# Fitting a nanobody to a CBS domain protein from Aeromonas

How does a binder grip a surface made largely of loops and greasy side chains? This site on a CBS domain-containing protein from Aeromonas offers a run of proline, alanine, isoleucine and valine, bordered by helix and strand, with a few polar groups nearby. A nanobody has to cover the nonpolar parts while leaving partners for any polar atoms it buries.

All structures and binding effects here come from calculation, not from experiment.

Target sequence: MRVAEMMSPAPIAVGVEDPLSQLSELLQSVTFHHFPVLAGGELVGVIKDTDIYRAMVLQGDTGAPLIASQIMTSHPITVGARMSVQSAANLMLSEGVSCLPVLDNAELIGIVTWKDMLKACVESDCFQG

Starting nanobody: DVQLVESGGGLVQAGGSLRVSCAASGRDTSFHAMGWFRQAPGKEREFVAAIIWIAGYTYYADSVKGRFTISRDSAKNTVYLQMNSLKPEDTAVYYCAASRRTLSLSSIRRGRLDYWGQGTQVTVSS

Predicted complex (target, then binder):
């Protein structure tokens, strides 16, 4: 199985200057917990729900406005669309990351998460013995 | 080779409602996002509403929030804008736009989409 067959295509992405208030509103509106961050179409980071919650606590303590570039994990580890699911799963484990943005010709086309890995495993009965 | 065709514009009294639609056709209509923009005479084009196609996530300019609703019909490759409680300041040419590329919500809001329709006139009389 290839990553492109498993991934969540056409992810909701945010911009580097997007304020925390918009990120918080987005999180409440969707079931996805990982948001790619783009600068001029280029993937520059990933924000997950815990990053947003931590930022909300910090902003509440200081009152300083926060934006996506200050909240994100920079230089995210990525995979290609044709990478095997096994290789992507090993990469998630070895790098300790919960998601991998999927690039094709430097363009963000999807995101694969640990939940996607678990779903595929369940659907193939991988725990059956 | 993608074409976007808007329809449903017209003249309506203030307080009234109007629905515009945008049908996409062509070889590859697998869009990441579609949206509505508008331009009044002598003003810059402004964002109205957008939908992230697969996720179904919608968002709006503050000036139309609560009055306008964007929706989609995936089988027809069509996006709609239901405009309620119309005001004279809503008078504009309304443009449909789409992107196959993944764009951030803010890039979409700024109009960084690849495909644009010809527009449909909406006129709200006082």
């Amino acid at each position: 199985m290839r990553v492109a067959e498993m991934m969540s295509p056409a992810p909701i992405a945010v911009g580097v200057e997007d304020p925390l208030s918009q990120l918080s509103e987005l999180l409440q509106s969707v079931t996805f917990h990982h948001f790619p961050v783009l600068a001029g179409g280029e993937l520059v980071g990933v924000i997950k729900d815990t990053d947003i919650y931590r930022a909300m606590v910090l902003q509440g303590d200081t009152g300083a406005p926060l934006i996506a570039s200050q909240i994100m994990t920079s230089h995210p580890i990525t995979v290609g669309a044709r990478m095997s699911v096994q290789s992507a799963a090993n990469l998630m484990l070895s790098e300790g990351v919960s998601c991998l943005p999927v690039l094709d010709n430097a363009e963000l086309i999807g995101i694969v998460t640990w939940k996607d890995m678990l779903k595929a495993c369940v659907e193939s009965d991988c725990f059956q013995g | 080779d993608v074409q976007l065709v808007e329809s449903g514009g017209g003249l309506v009294q203030a307080g009234g409602s109007l629905r515009v639609s945008c049908a996409a056709s062509g070889r590859d209509t697998s869009f990441h996002a579609m949206g509505w923009f508008r331009q009044a005479p002598g003003k810059e084009r402004e964002f109205v509403a957008a939908i992230i196609w697969i996720a179904g996530y919608t968002y709006y300019a503050d000036s139309v929030k609560g009055r306008f609703t964007i929706s989609r019909d995936s089988a027809k490759n069509t996006v709609y804008l239901q405009m309620n409680s119309l005001k004279p300041e809503d008078t504009a040419v309304y443009y449909c736009a789409a992107s196959r590329r993944t764009l951030s919500l803010s890039s979409i809001r700024r109009g960084r989409l690849d495909y644009w329709g010809q527009g449909t006139q909406v006129t709200v009389s006082s």

Numbering is sequential along each chain, with no antibody scheme applied. Changes are always in the nanobody, and each mutant is compared with the parent sequence, meaning the best design so far.

## Y57V

Y57V is predicted to diminish binding sharply. In the parent sequence, Tyr57 of CDR2 lies across the target's Ile12, Leu26, Ser29 and Val30. With valine, the model finds no reliable placement for the nanobody. Valine is hydrophobic too, but probably too short to span this patch.

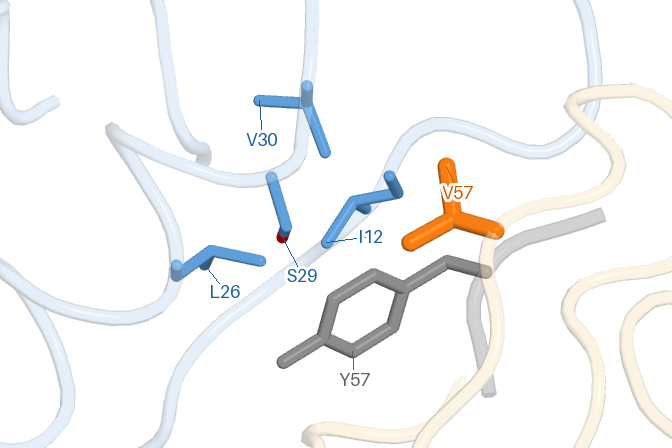
Y57V beside the target's Ile12, Leu26, Ser29 and Val30, with the old side chain in gray, the new one in orange and target residues in blue. In every panel, a dashed line is a polar contact in that particular model; some don't hold up in repeat predictions, and the text doesn't count them.

## T102I

The predicted effect of T102I is positive. Thr102, in CDR3, rests against the target's Pro11 and Leu108 and hydrogen-bonds to the Leu108 backbone. Isoleucine gives up that bond but keeps both neighbors and also reaches Ile109. Among such greasy residues, extra nonpolar contact seems worth more than the bond. Ile102 joins the parent sequence.

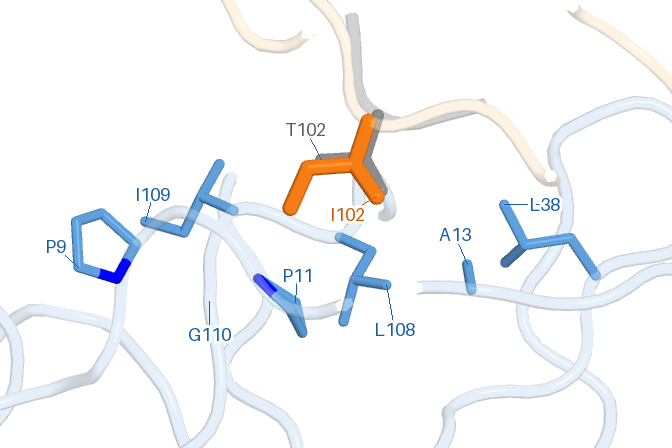
T102I near the target's Pro11, Leu108 and Ile109.

## H32A and S106N

With H32A and S106N, the nanobody is less likely to bind, by the model. His32 in CDR1 only grazes the target's Ala10 and Pro11, and alanine grazes just Ala10. In CDR3, Asn106 keeps serine's hydrogen bond to the target's Asp18 and adds one to Gln22. These contacts do not readily explain the decline, and either change could be responsible.

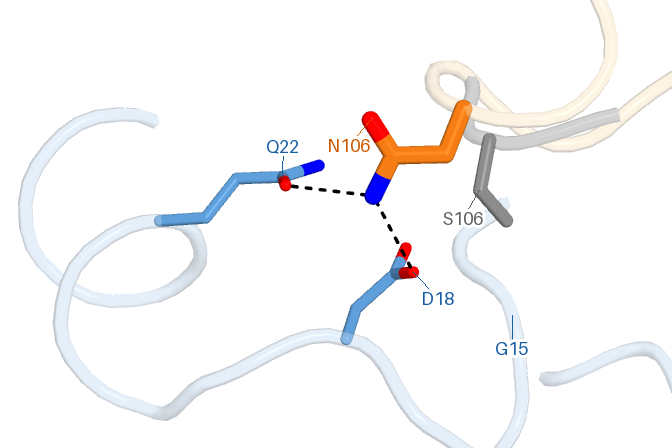
S106N with the target's Gly15, Asp18 and Gln22.

## I54R and S104A

Together, I54R and S104A are predicted to boost binding. In CDR2, Ile54 leans on the target's Ala10, whereas arginine leans on Pro9. In CDR3, position 104 meets the target's Val14 both before and after, and losing the hydroxyl may suit that nonpolar neighbor. The gain comes even though the nanobody's Ala55 loosens from Ile12 and its Tyr57 from Ser29. Neither change can be credited alone, and both are carried forward.

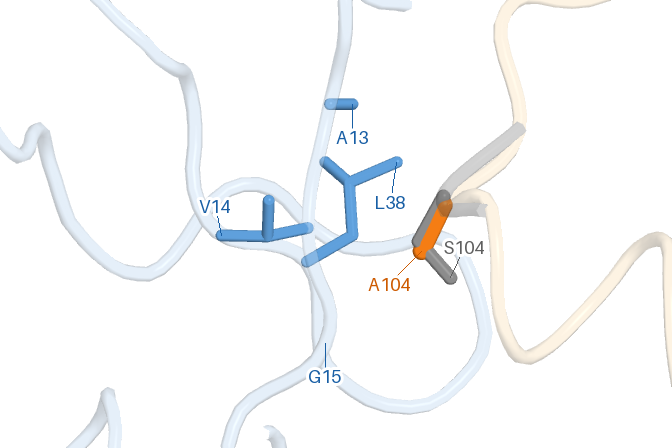
S104A next to the target's Ala13, Val14, Gly15 and Leu38.

## H32Y, A55S and R112E

The mutant combining H32Y, A55S and R112E is more likely to bind, by the model. Where His32 only brushes the target's Pro11, tyrosine settles against Ala10 and hydrogen-bonds to the Pro11 backbone. Position 55 stays marginal, and position 112 in CDR3 has no lasting target contact with either charge. The nanobody's Arg54 also picks up Ala10, and its Tyr57 regains Ser29.

Tyrosine's ring and hydroxyl offer a plausible explanation, though it is not tested alone. All three changes enter the parent sequence.

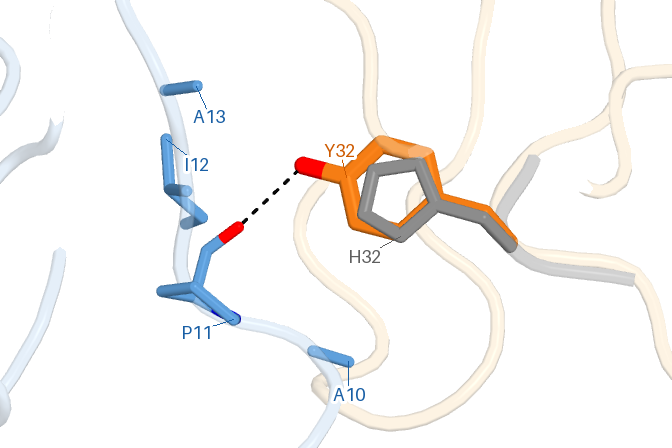
H32Y along the target's loop from Ala10 to Ala13.

## I102V, A104M and S106K

For I102V, A104M and S106K, the predicted effect is strongly negative. Val102 keeps isoleucine's partners and adds a backbone hydrogen bond to the target's Leu108. Met104 extends beyond Val14 to the target's Ala13 and Leu38, while Lys106 loses serine's bond to Asp18 despite its complementary charge.

Elsewhere, the nanobody's Leu105 loses Ile12 and its backbone bond to Ala13, its Tyr57 leaves Leu26, and its Asp114 comes near the target's like-charged Glu107. New contacts from Tyr32 and Tyr57 do not make up for this. Methionine may be displacing CDR3, but the changes cannot be separated here.

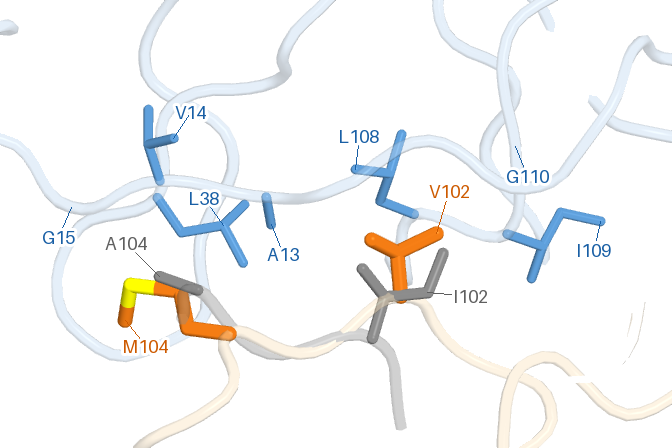
I102V and A104M among the target's Ala13, Val14, Leu38, Leu108 and Ile109.

## A104W

A104W alone is predicted to diminish binding greatly. Alanine touches only the target's Val14, while tryptophan also spreads over Ala13, Gly15, Leu38, Gly40 and Gly41. Next door, however, the nanobody's Leu105 loses Ile12, Leu26 and its backbone bond to Ala13. Bulk at 104 appears to pry Leu105 out of place, so a residue can gain contacts while the interface as a whole suffers.

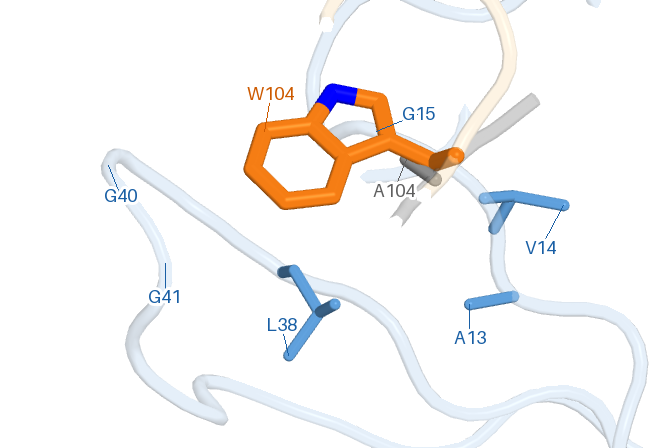
A104W with the target's Ala13, Val14, Gly15, Leu38, Gly40 and Gly41.

## Y32H and A104S

Restoring two starting residues, through Y32H and A104S, has a negative predicted effect. Histidine only skims the target's Ala10 and Pro11 and lacks tyrosine's hydrogen bond. Serine keeps Val14 and adds Ala13. The result agrees with the earlier gains, without showing which reversal matters more.

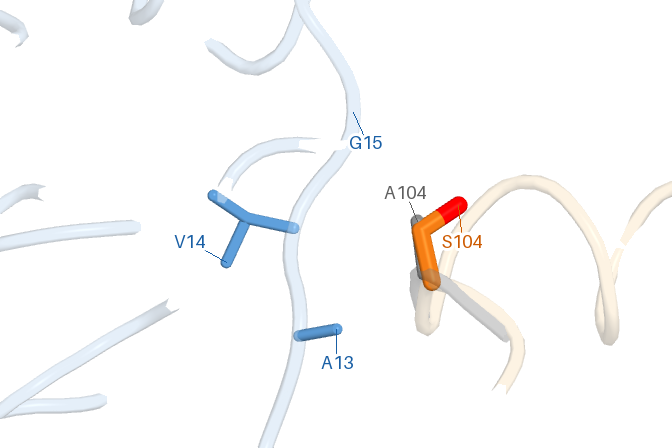
A104S beside the target's Ala13, Val14 and Gly15.

## L103R

L103R leaves predicted binding essentially unchanged. Leucine and arginine at this CDR3 position both make only glancing contact with the target's Ala13 and Leu38. The side chain is probably exposed enough to tolerate a charge. The parent sequence keeps leucine.

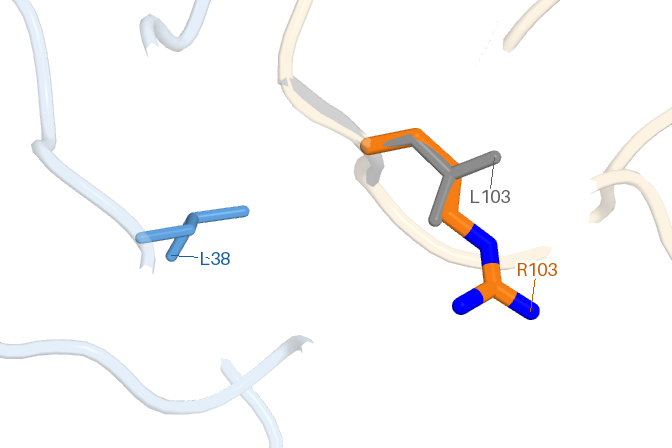
L103R near the target's Leu38.

## L105F

L105F makes the nanobody far less likely to bind, by the model. Leu105 nestles against the target's Ile12 and Leu26, and its backbone hydrogen-bonds to that of Ala13. Phenylalanine loses all of this and merely brushes Ala13 and Gln22. The nanobody's Ser106 also lets go of Asp18. The rigid ring apparently cannot fit where leucine does, so being hydrophobic is not enough.

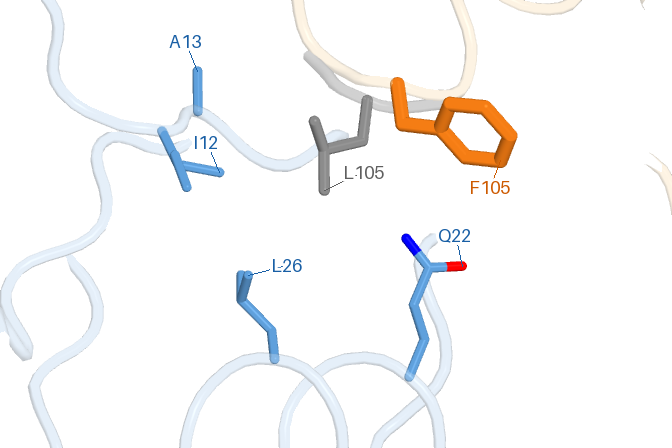
L105F with the target's Ile12, Ala13, Gln22 and Leu26.

## Y57D

The predicted effect of Y57D is negative. Aspartate has only faint contact with the target's Ile12 and Val30, and loses tyrosine's contacts with Leu26 and Ser29. A short, charged side chain seems a poor cover for this mostly nonpolar patch, although the contacts do not explain why it costs less than valine.

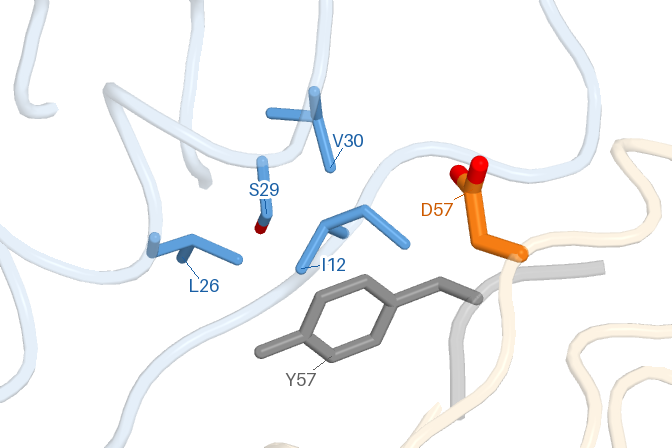
Y57D facing the target's Ile12, Leu26, Ser29 and Val30.

## Y32W, L105A and S106A

Y32W, L105A and S106A together are predicted to diminish binding severely. No trustworthy complex emerges, so there are no new contacts to read. The mutant removes the tyrosine that bonds to the target's Pro11, the leucine that meets Ile12 and Leu26, and the hydroxyl facing Asp18. Any of these losses could contribute.

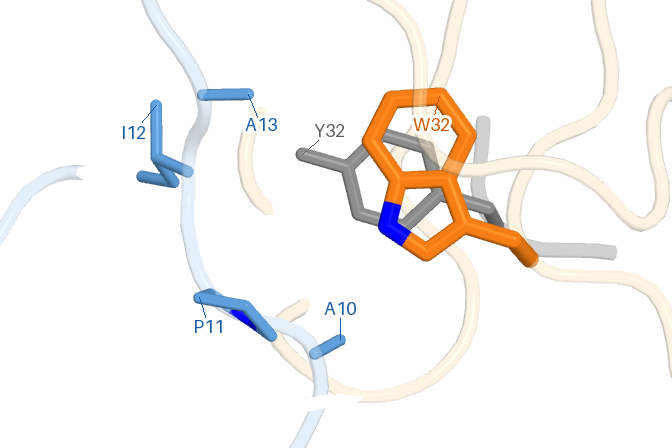
Y32W by the target's Ala10, Pro11, Ile12 and Ala13.

## S55R and A104G

By the model, S55R with A104G is less likely to bind. Ser55 hardly reaches the target's Ile12, whereas arginine lies against both Ile12 and the target's Phe32 and hydrogen-bonds to the Ala10 backbone. Glycine trades alanine's firm contact with Val14 for faint ones in the same area.

The nanobody's Tyr32 and Tyr57 gain hydrogen bonds to the Ala13 backbone and Gln22, respectively, but its Leu105 shifts from Leu26 to Val14. That shift, or a more flexible CDR3, may outweigh the new bonds.

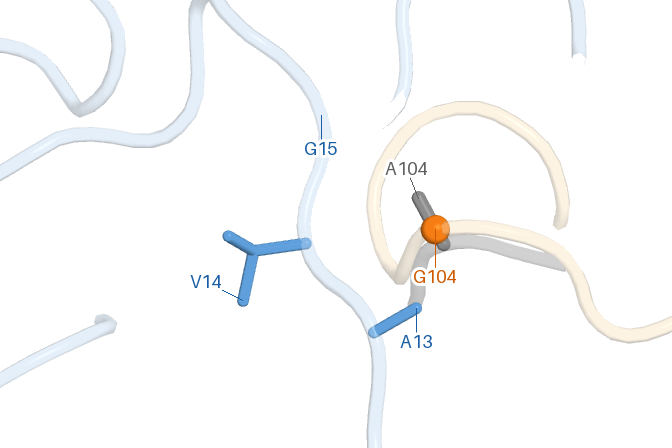
A104G alongside the target's Ala13, Val14 and Gly15.

## Y57R

Y57R is predicted to diminish binding. Arginine retains tyrosine's contacts with the target's Ile12 and Val30 and hydrogen-bonds to the Ser29 backbone, but it misses Leu26. Its long chain seems to replace only part of the ring's broad face.

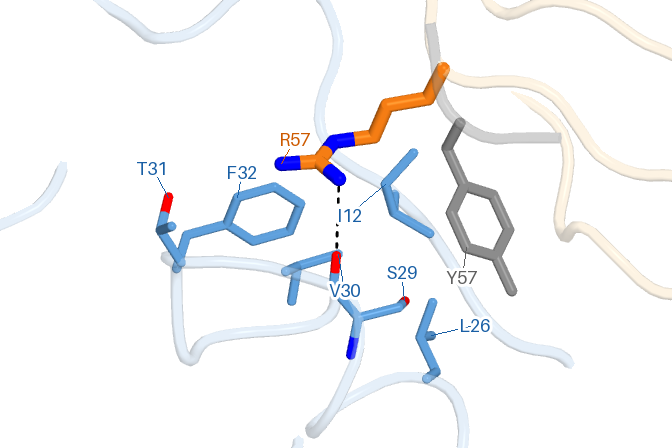
Y57R near the target's Ile12, Leu26, Ser29 and Val30.

## R54L, L103I and L105A

R54L, L103I and L105A have a large negative predicted effect. Leu54 keeps the target's Ala10 but loses Pro9, and position 103 stays peripheral. Ala105 preserves the backbone bond to Ala13 yet reaches neither Ile12 nor Leu26. That lost packing is a likely cause, though the other changes may share in it.

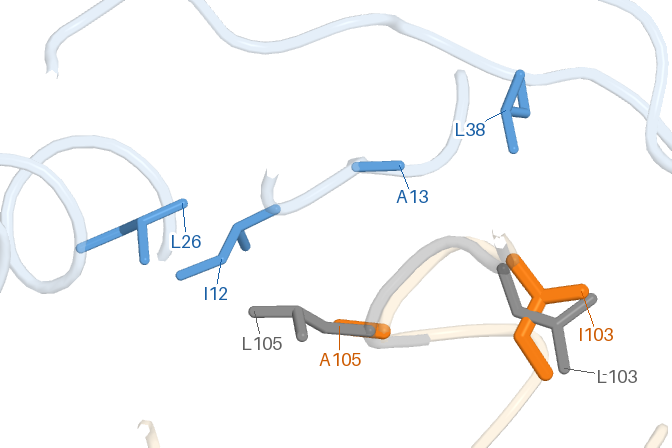
L105A and L103I with the target's Ile12, Ala13, Leu26 and Leu38.

## I52L, Y57I and L105S

A mutant carrying I52L, Y57I and L105S is much less likely to bind, by the model. In CDR2, Leu52 sits more firmly against the target's Ile12 than isoleucine does. However, Ile57 keeps only Val30, and Ser105 swaps leucine's packing and backbone bond for a hydrogen bond to Gln22. Positions 57 and 105 both abandon Ile12 and Leu26, which probably costs more than Leu52 returns.

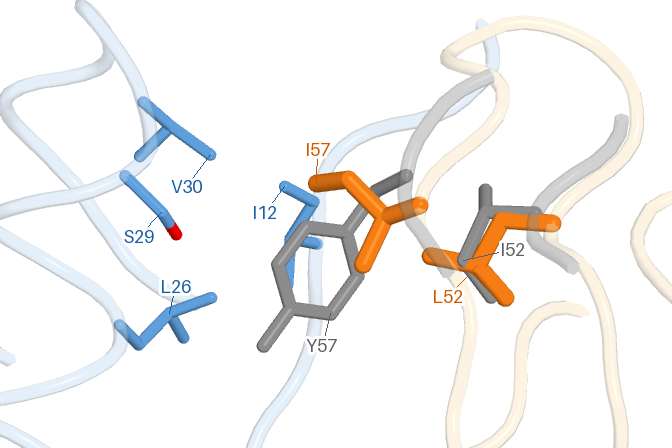
Y57I and I52L beside the target's Ile12, Leu26, Ser29 and Val30.

## The final design

The best design carries H32Y, I54R, A55S, T102I, S104A and R112E. It is predicted to bind far better than the starting nanobody, and its interface is modelled with confidence.

Final nanobody: DVQLVESGGGLVQAGGSLRVSCAASGRDTSFYAMGWFRQAPGKEREFVAAIIWRSGYTYYADSVKGRFTISRDSAKNTVYLQMNSLKPEDTAVYYCAASRRILALSSIRRGELDYWGQGTQVTVSS

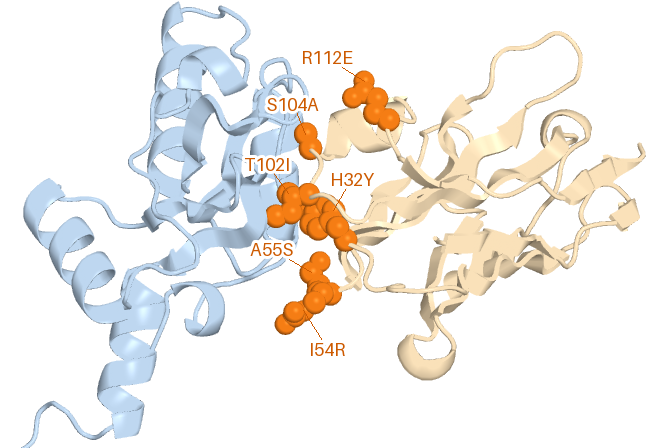
The whole final complex, with the target in pale blue, the nanobody in pale orange and the side chains that differ from the start as orange spheres.

## What this target wants

The predictions favor covering the target's Ile12 and Leu26 with a broad aromatic side chain, the nanobody's Tyr57, and a well-fitted aliphatic one, its Leu105, whose backbone also pairs with Ala13. Every mutant that replaces either is predicted to bind less well.

Around this core, they favor a branched hydrophobic residue, Ile102, against the target's Pro11, Leu108 and Ile109, and a small one, Ala104, against Val14. The best design also has Tyr32 bonding to the Pro11 backbone, Arg54 lying along Pro9 and Ala10, and Ser106 bonding to Asp18, though these positions are only tested alongside other changes. Position 103 looks tolerant.

The things to avoid are bulk at 104, a ring or a much smaller side chain at 105, and short or charged side chains at 57. In these models, new contacts do not pay when they pull the nanobody off the target's Ile12 or Leu26.